Student: A lone tryptophan stands among the helices of the site on our target, a DUF309 domain-containing protein from Candidatus Kryptonia.

The target sequence is MSIDRFLKGVQEFNSELFFECHDTLEEIWNEERNPEIKKFYHGLIHIAVGFYHLTNLNFRGATSQLKKAIAKLNDYPEIYMNVKLSELLSEVKLWLEKIENTPPNENFNFENLPKIKLVDKNENR

The starting minibinder is SPDPEEIYRAFLETGDPAEMREQLLDLYERTGGPAEVYKVKKLAKGKNPAAALVVSRVMIELH

This is the structural model for those sequences.
């Protein structure tokens, strides 16, 4: 049951429905009792909220949230809870750098926002 | 200091999202976390989309 909700949150994130993604992940996060797993979900919530702020032109809010995500998730394994996590964090770090290095008066390119990728049953990574 | 049910009922009477936001922020501070705030969302879910949205907007700011 909770795996179905997690997959919904992933699909929402990958569809750039970041507000919806954060709502879905919050339900899971609030119910989680294992501190390590709870922190993992909170890190993903920070990513979703960061990109929500970014796409709403709140660059300060985006920066703050993406930094919190990196701080929480940096010590997790490359793959955690079937998420290709190090790949996701690499994209988040690139987006954070892009936000921090774009002057306030320049057009910001919102193309190719990150996707959460899951391991398939047939993958051995 | 109103509990989750009183906050939800106040919104049903006033429809005032700014007042509800203030009450939710106070509830979060008084109770030290999101658990009591989320009870308000559970009360609203499926019944009052506007109230549920206020809760969701407060939570997105608290992370």
């Amino acid at each position: 049951m909770s795996i179905d909700r997690f997959l919904k949150g992933v699909q929402e994130f990958n569809s750039e429905l970041f507000f919806e993604c954060h709502d879905t992940l919050e339900e899971i996060w609030n119910e989680e009792r294992n501190p390590e797993i709870k922190k993992f979900y909170h890190g993903l919530i920070h990513i979703a909220v960061g990109f929500y702020h970014l796409t709403n032109l709140n660059f300060r809010g985006a920066t703050s949230q993406l930094k919190k995500a990196i701080a929480k998730l940096n010590d997790y394994p490359e793959i955690y809870m079937n998420v290709k996590l190090s790949e996701l964090l690499s994209e988040v770090k690139l987006w954070l750098e892009k936000i921090e290095n774009t002057p306030p008066n320049e057009n910001f390119n919102f193309e190719n926002l990150p996707k959460i990728k899951l391991v398939d049953k047939n993958e051995n990574r | 200091s109103p509990d989750p049910e009183e906050i939800y009922r106040a919104f049903l009477e006033t429809g005032d999202p700014a007042e509800m936001r203030e009450q939710l922020l106070d509830l979060y501070e008084r109770t030290g976390g999101p658990a009591e705030v989320y009870k308000v969302k559970k009360l609203a879910k499926g019944k009052n989309p506007a109230a549920a949205l206020v809760v969701s907007r407060v939570m997105i700011e608290l992370h």

Tutor: That is target W29, which shares the site with aromatic F19 and acidic D23 and E26. Every structure here is modelled, so each effect on binding is a prediction, not a measurement.

Student: The binder's last residue, H63, hydrogen-bonds to target E26 and H42, rests against W29 and I45, and makes a backbone hydrogen bond with K68. Does H63Q improve or worsen binding?

Tutor: It is predicted to worsen it, leaving no reliable docking arrangement. Glutamine can hydrogen-bond, but probably cannot replace the ring's packing and geometry.

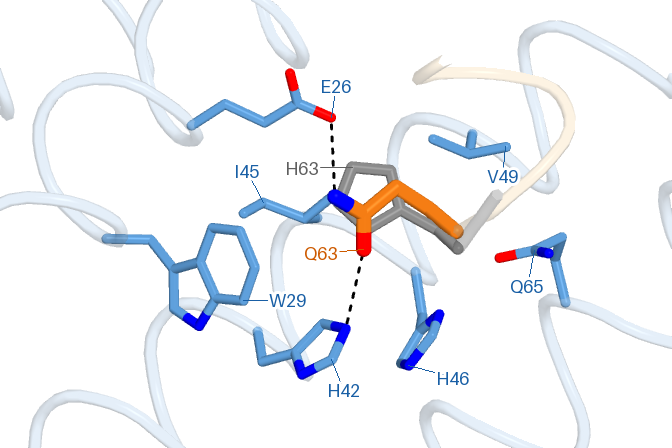
H63Q near target E26, W29, H42 and I45, with the old side chain gray, the new one orange and target residues blue. Only one of the repeated predictions is pictured each time, with dashes for its possible hydrogen bonds; the text goes by what most predictions agree on, which may be fewer bonds.

Student: K41, on binder helix 3, forms a salt bridge with target D23. Is K41D a help or a liability?

Tutor: A large predicted liability, with no dependable placement. Aspartate facing aspartate likely turns attraction into repulsion.

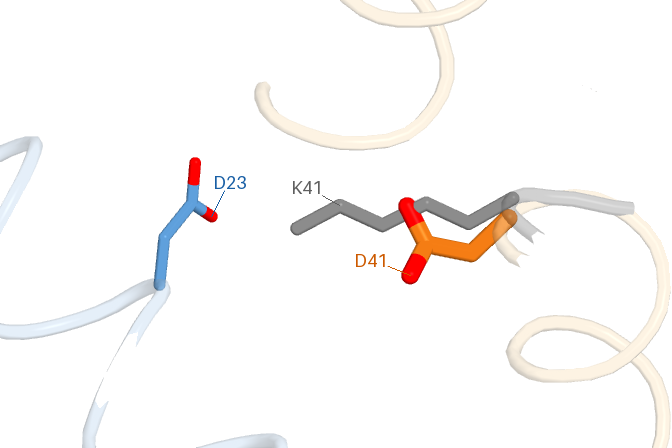
K41D laid onto the earlier design's pose, beside target D23.

Student: E13, on binder helix 1, has no lasting target contact. Will E13A let the binder engage more strongly?

Tutor: Yes, more strongly in the model, so this mutant becomes the reference, our best so far. Alanine makes no steady contact either, leaving the gain unexplained.

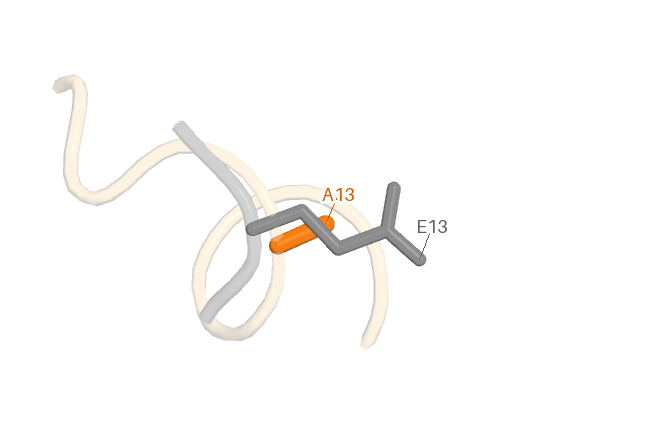
E13A, with no target residue close enough to draw.

Student: Binder P34, on helix 3, leans on target W29, while I60, on helix 4, nestles among F19, H22, V49 and Y52. Say we engineer P34N/I60V: gain, loss or no real change?

Tutor: A predicted loss, though both keep their partners. Valine may underfill its space, or polar asparagine may suit the tryptophan poorly.

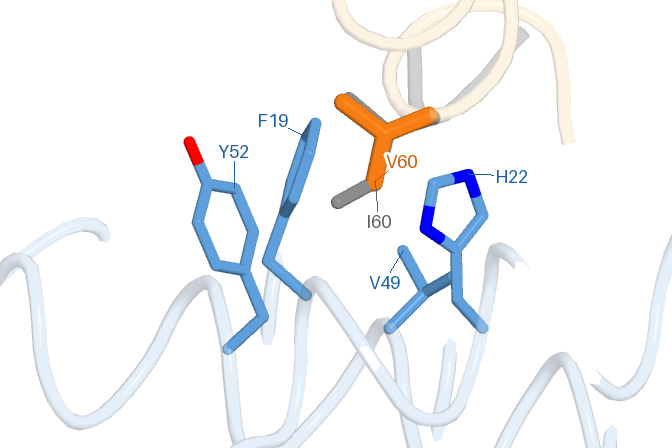
I60V among target F19, H22, V49 and Y52.

Student: Binder A35 grazes target N30, and K41 pairs with D23. Is A35V/K41N better or worse for binding?

Tutor: Far worse by prediction, with no trustworthy pose. Losing the positive charge is a plausible cause, though valine, which favors helices less than alanine, could contribute.

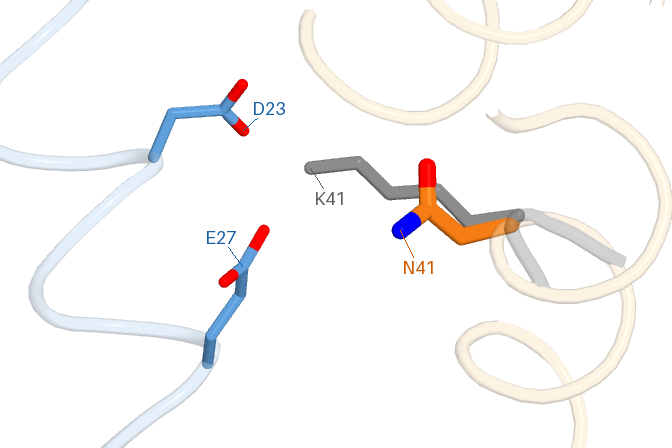
K41N laid onto the earlier design's pose, near target D23 and E27.

Student: On binder helix 4, S56 and R57 both lie against target F19. S56 also hydrogen-bonds to D23 and, through the backbone, H22. Does S56K/R57K help or hurt?

Tutor: It is expected to hurt. Both lysines touch F19, and K56 forms a salt bridge with D23, but the H22 bond disappears and binder L53 leaves F19. Perhaps position 56 lacks room for a long side chain.

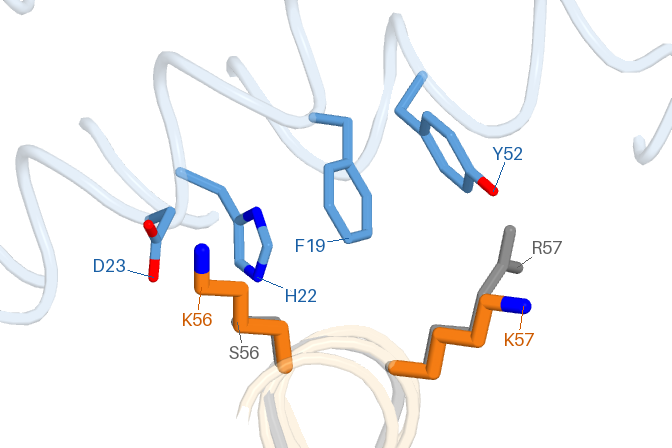
S56K/R57K near target F19, H22, D23 and Y52.

Student: Binder Y38 hydrogen-bonds to target E26 and presses against it and N30, while M59 brushes E26. Will Y38S/M59W strengthen the hold?

Tutor: No, the modelled hold is much weaker, and the placement uncertain. Serine could leave a gap, or tryptophan could crowd E26.

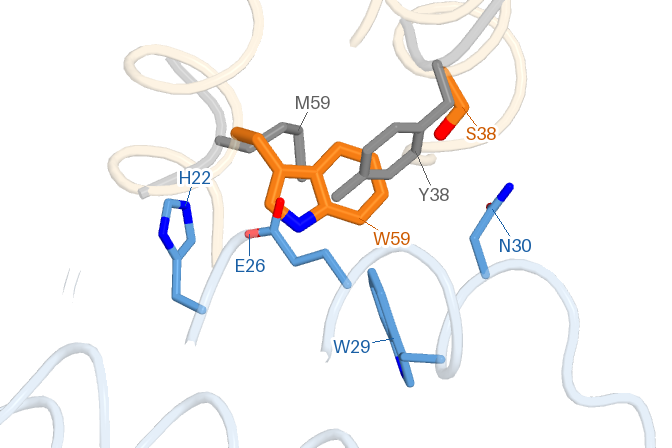
Y38S/M59W laid onto the earlier design's pose, near target H22, E26, W29 and N30.

Student: Binder K41 has its D23 bridge, and E61 only skims target H53. Gain or loss with K41M/E61H?

Tutor: A computed loss. H61 still skims H53, while M41 hardly reaches D23. Methionine has length without charge, so the missing bridge is the likelier cause.

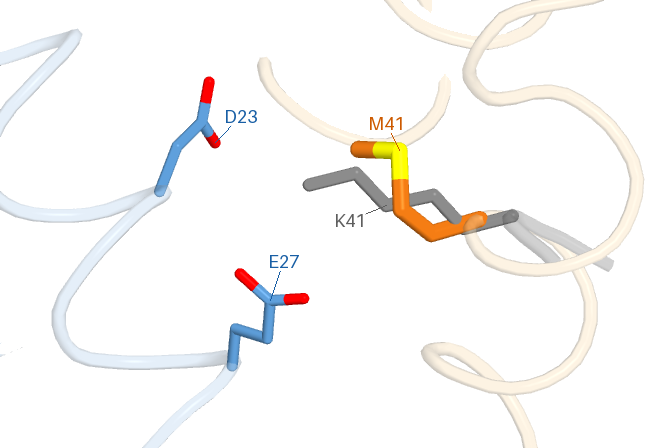
K41M near target D23 and E27.

Student: Binder P34 still meets target W29, and I60 the F19, H22, V49 and Y52 cluster. Does P34L/I60L improve or worsen things?

Tutor: It improves predicted binding and becomes the reference. Both leucines keep those partners, although binder H63 slips off W29. Leucine may fit these surfaces better or steady the helices, but neither change can take sole credit.

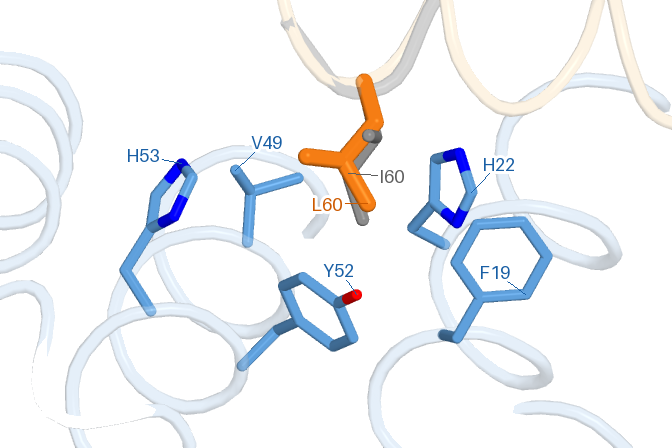
I60L among target F19, H22, V49, Y52 and H53.

Student: Neither Y28, on binder helix 2, nor A35 has a steady target contact in this reference. Is Y28H/A35E an asset or a liability?

Tutor: A predicted asset, and the new reference. E35 lies against target W29 and forms a salt bridge with target K38, while H28 makes no lasting contact. That points toward the glutamate, though it isn't tested alone.

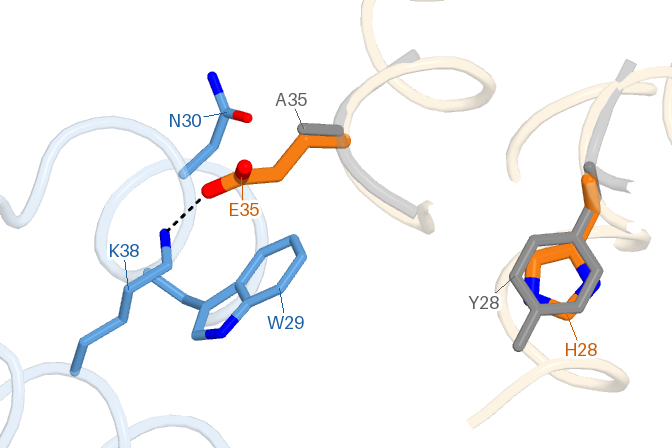
A35E/Y28H, with target W29, N30 and K38 shown.

Student: Binder K41 continues to bridge to target D23. Will K41V make it engage more strongly?

Tutor: No, less strongly, according to the model. Short, uncharged valine has no steady target contact. Every mutant lacking this lysine fares worse, suggesting that its charge and reach matter.

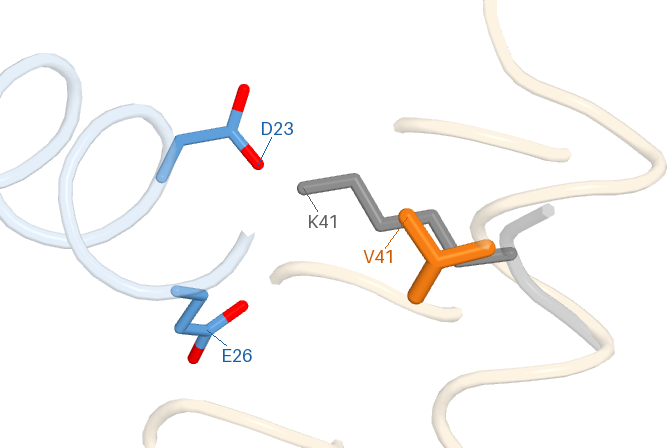
K41V near target D23 and E26.

Student: Binder L60 sits among target F19, H22, V49 and Y52. Say we put in L60Y: gain or loss?

Tutor: A large predicted loss. Tyrosine keeps those neighbors and adds target H53, and binder K41 gains a bridge to E26. The contacts don't explain the drop, but the ring may be too bulky or too polar there.

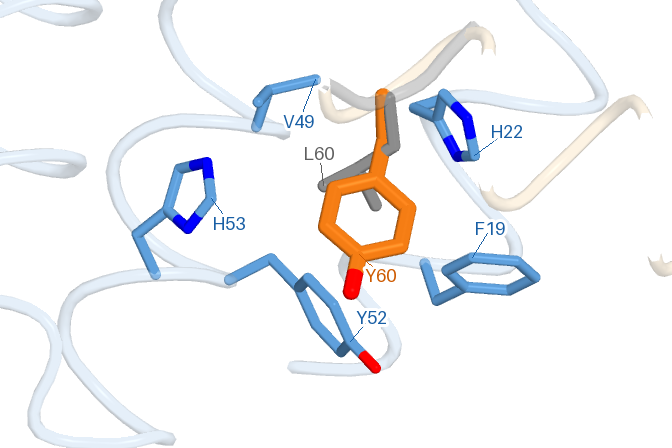
L60Y among target F19, H22, V49, Y52 and H53.

Student: Binder Y38 rests on target E26 and N30, and M59 on E26. Does Y38S/M59H improve or worsen binding?

Tutor: It greatly worsens predicted binding, and no convincing pose emerges. Both Y38S mutants fare badly, which casts suspicion on serine, but both also replace the flexible methionine with a ring.

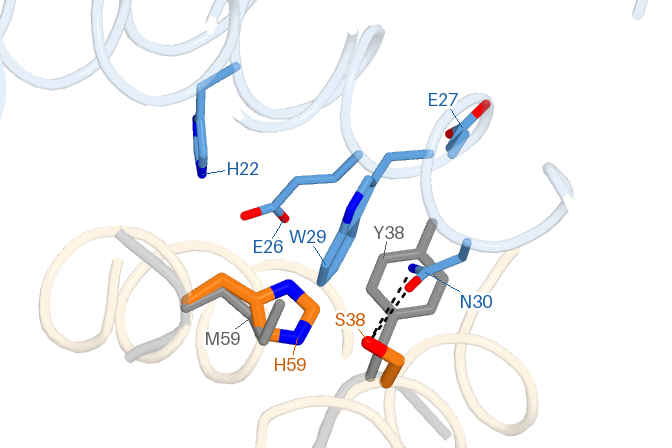
Y38S/M59H near target H22, E26, E27, W29 and N30.

Student: Binder D3, in a loop, has no regular target contact, and L34 lies on target W29. Is D3T/L34M helpful or a liability?

Tutor: A major liability in the prediction. M34 still touches W29 and T3 stays uninvolved, so the contacts offer no explanation. Methionine's flexibility might cost something, or D3 might support the binder's fold.

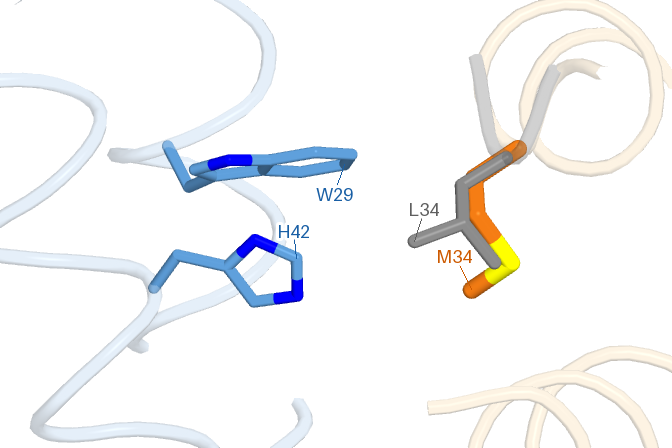
L34M near target W29 and H42.

Student: Binder Y38 still covers target E26 and N30. Will Y38L give a stronger grip?

Tutor: Yes, a stronger predicted grip, making this the reference. Leucine keeps both partners and also reaches W29. Binder K41 adds a bridge to E26, and L60 a backbone hydrogen bond with target H53. A compact hydrophobic side chain may let the helices settle more snugly.

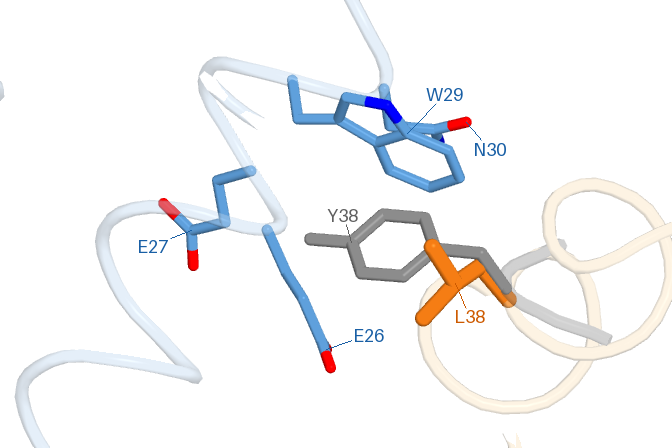
Y38L near target E26, E27, W29 and N30.

Student: Binder H63 hydrogen-bonds to target E26 and H42, touches I45, and has its backbone bond with K68. Gain or loss for H63T?

Tutor: A large computed loss. Threonine makes only a backbone hydrogen bond with target Q65, and the newly gained K41–E26 and L60–H53 links vanish. As with glutamine, a polar group seems unable to stand in for the ring.

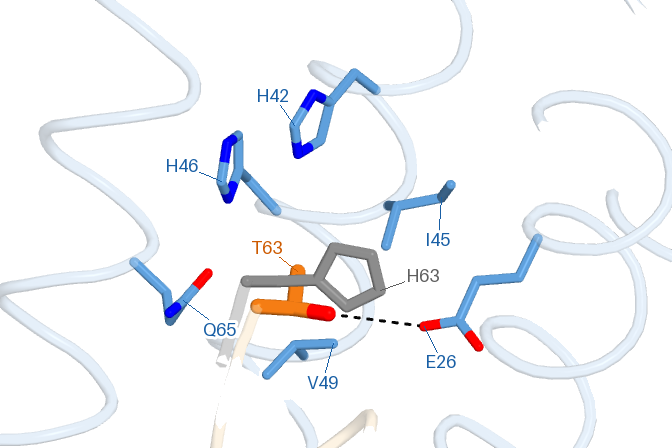
H63T near target E26, H42, I45 and Q65.

Student: Which design comes out best?

Tutor: The one carrying E13A/Y28H/P34L/A35E/Y38L/I60L. Its interface is confidently modelled, and its predicted binding is far better than the start's.

Its sequence is SPDPEEIYRAFLATGDPAEMREQLLDLHERTGGLEEVLKVKKLAKGKNPAAALVVSRVMLELH

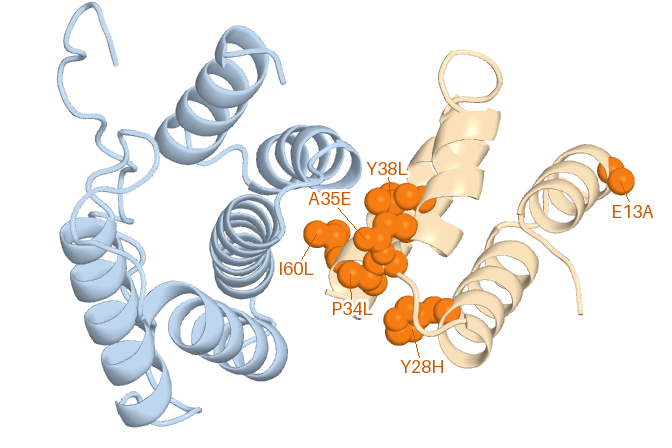
The final complex, with the target pale blue, the binder pale orange and side chains that differ from the start as orange spheres.

Student: What does this target want from a binder?

Tutor: The predictions most clearly favor histidine at binder position 63, bonding to target E26 and H42, and lysine at 41, pairing with D23 and E26. Binder K45 adds a bridge to E27, though it is never varied.

Around target W29, they favor leucine at 38 and, on evidence from paired changes, leucine at 34 and glutamate at 35, which reaches target K38. On the F19 side, leucine at 60 fills the H22, V49 and Y52 cluster, supported by binder L53, small S56 and R57.

They argue against an acidic or neutral residue at 41, glutamine or threonine at 63, and tyrosine at 60. Serine at 38 combined with a ring at 59 also fares badly. Extra contacts alone need not improve predicted binding, as shape and charge appear to matter more.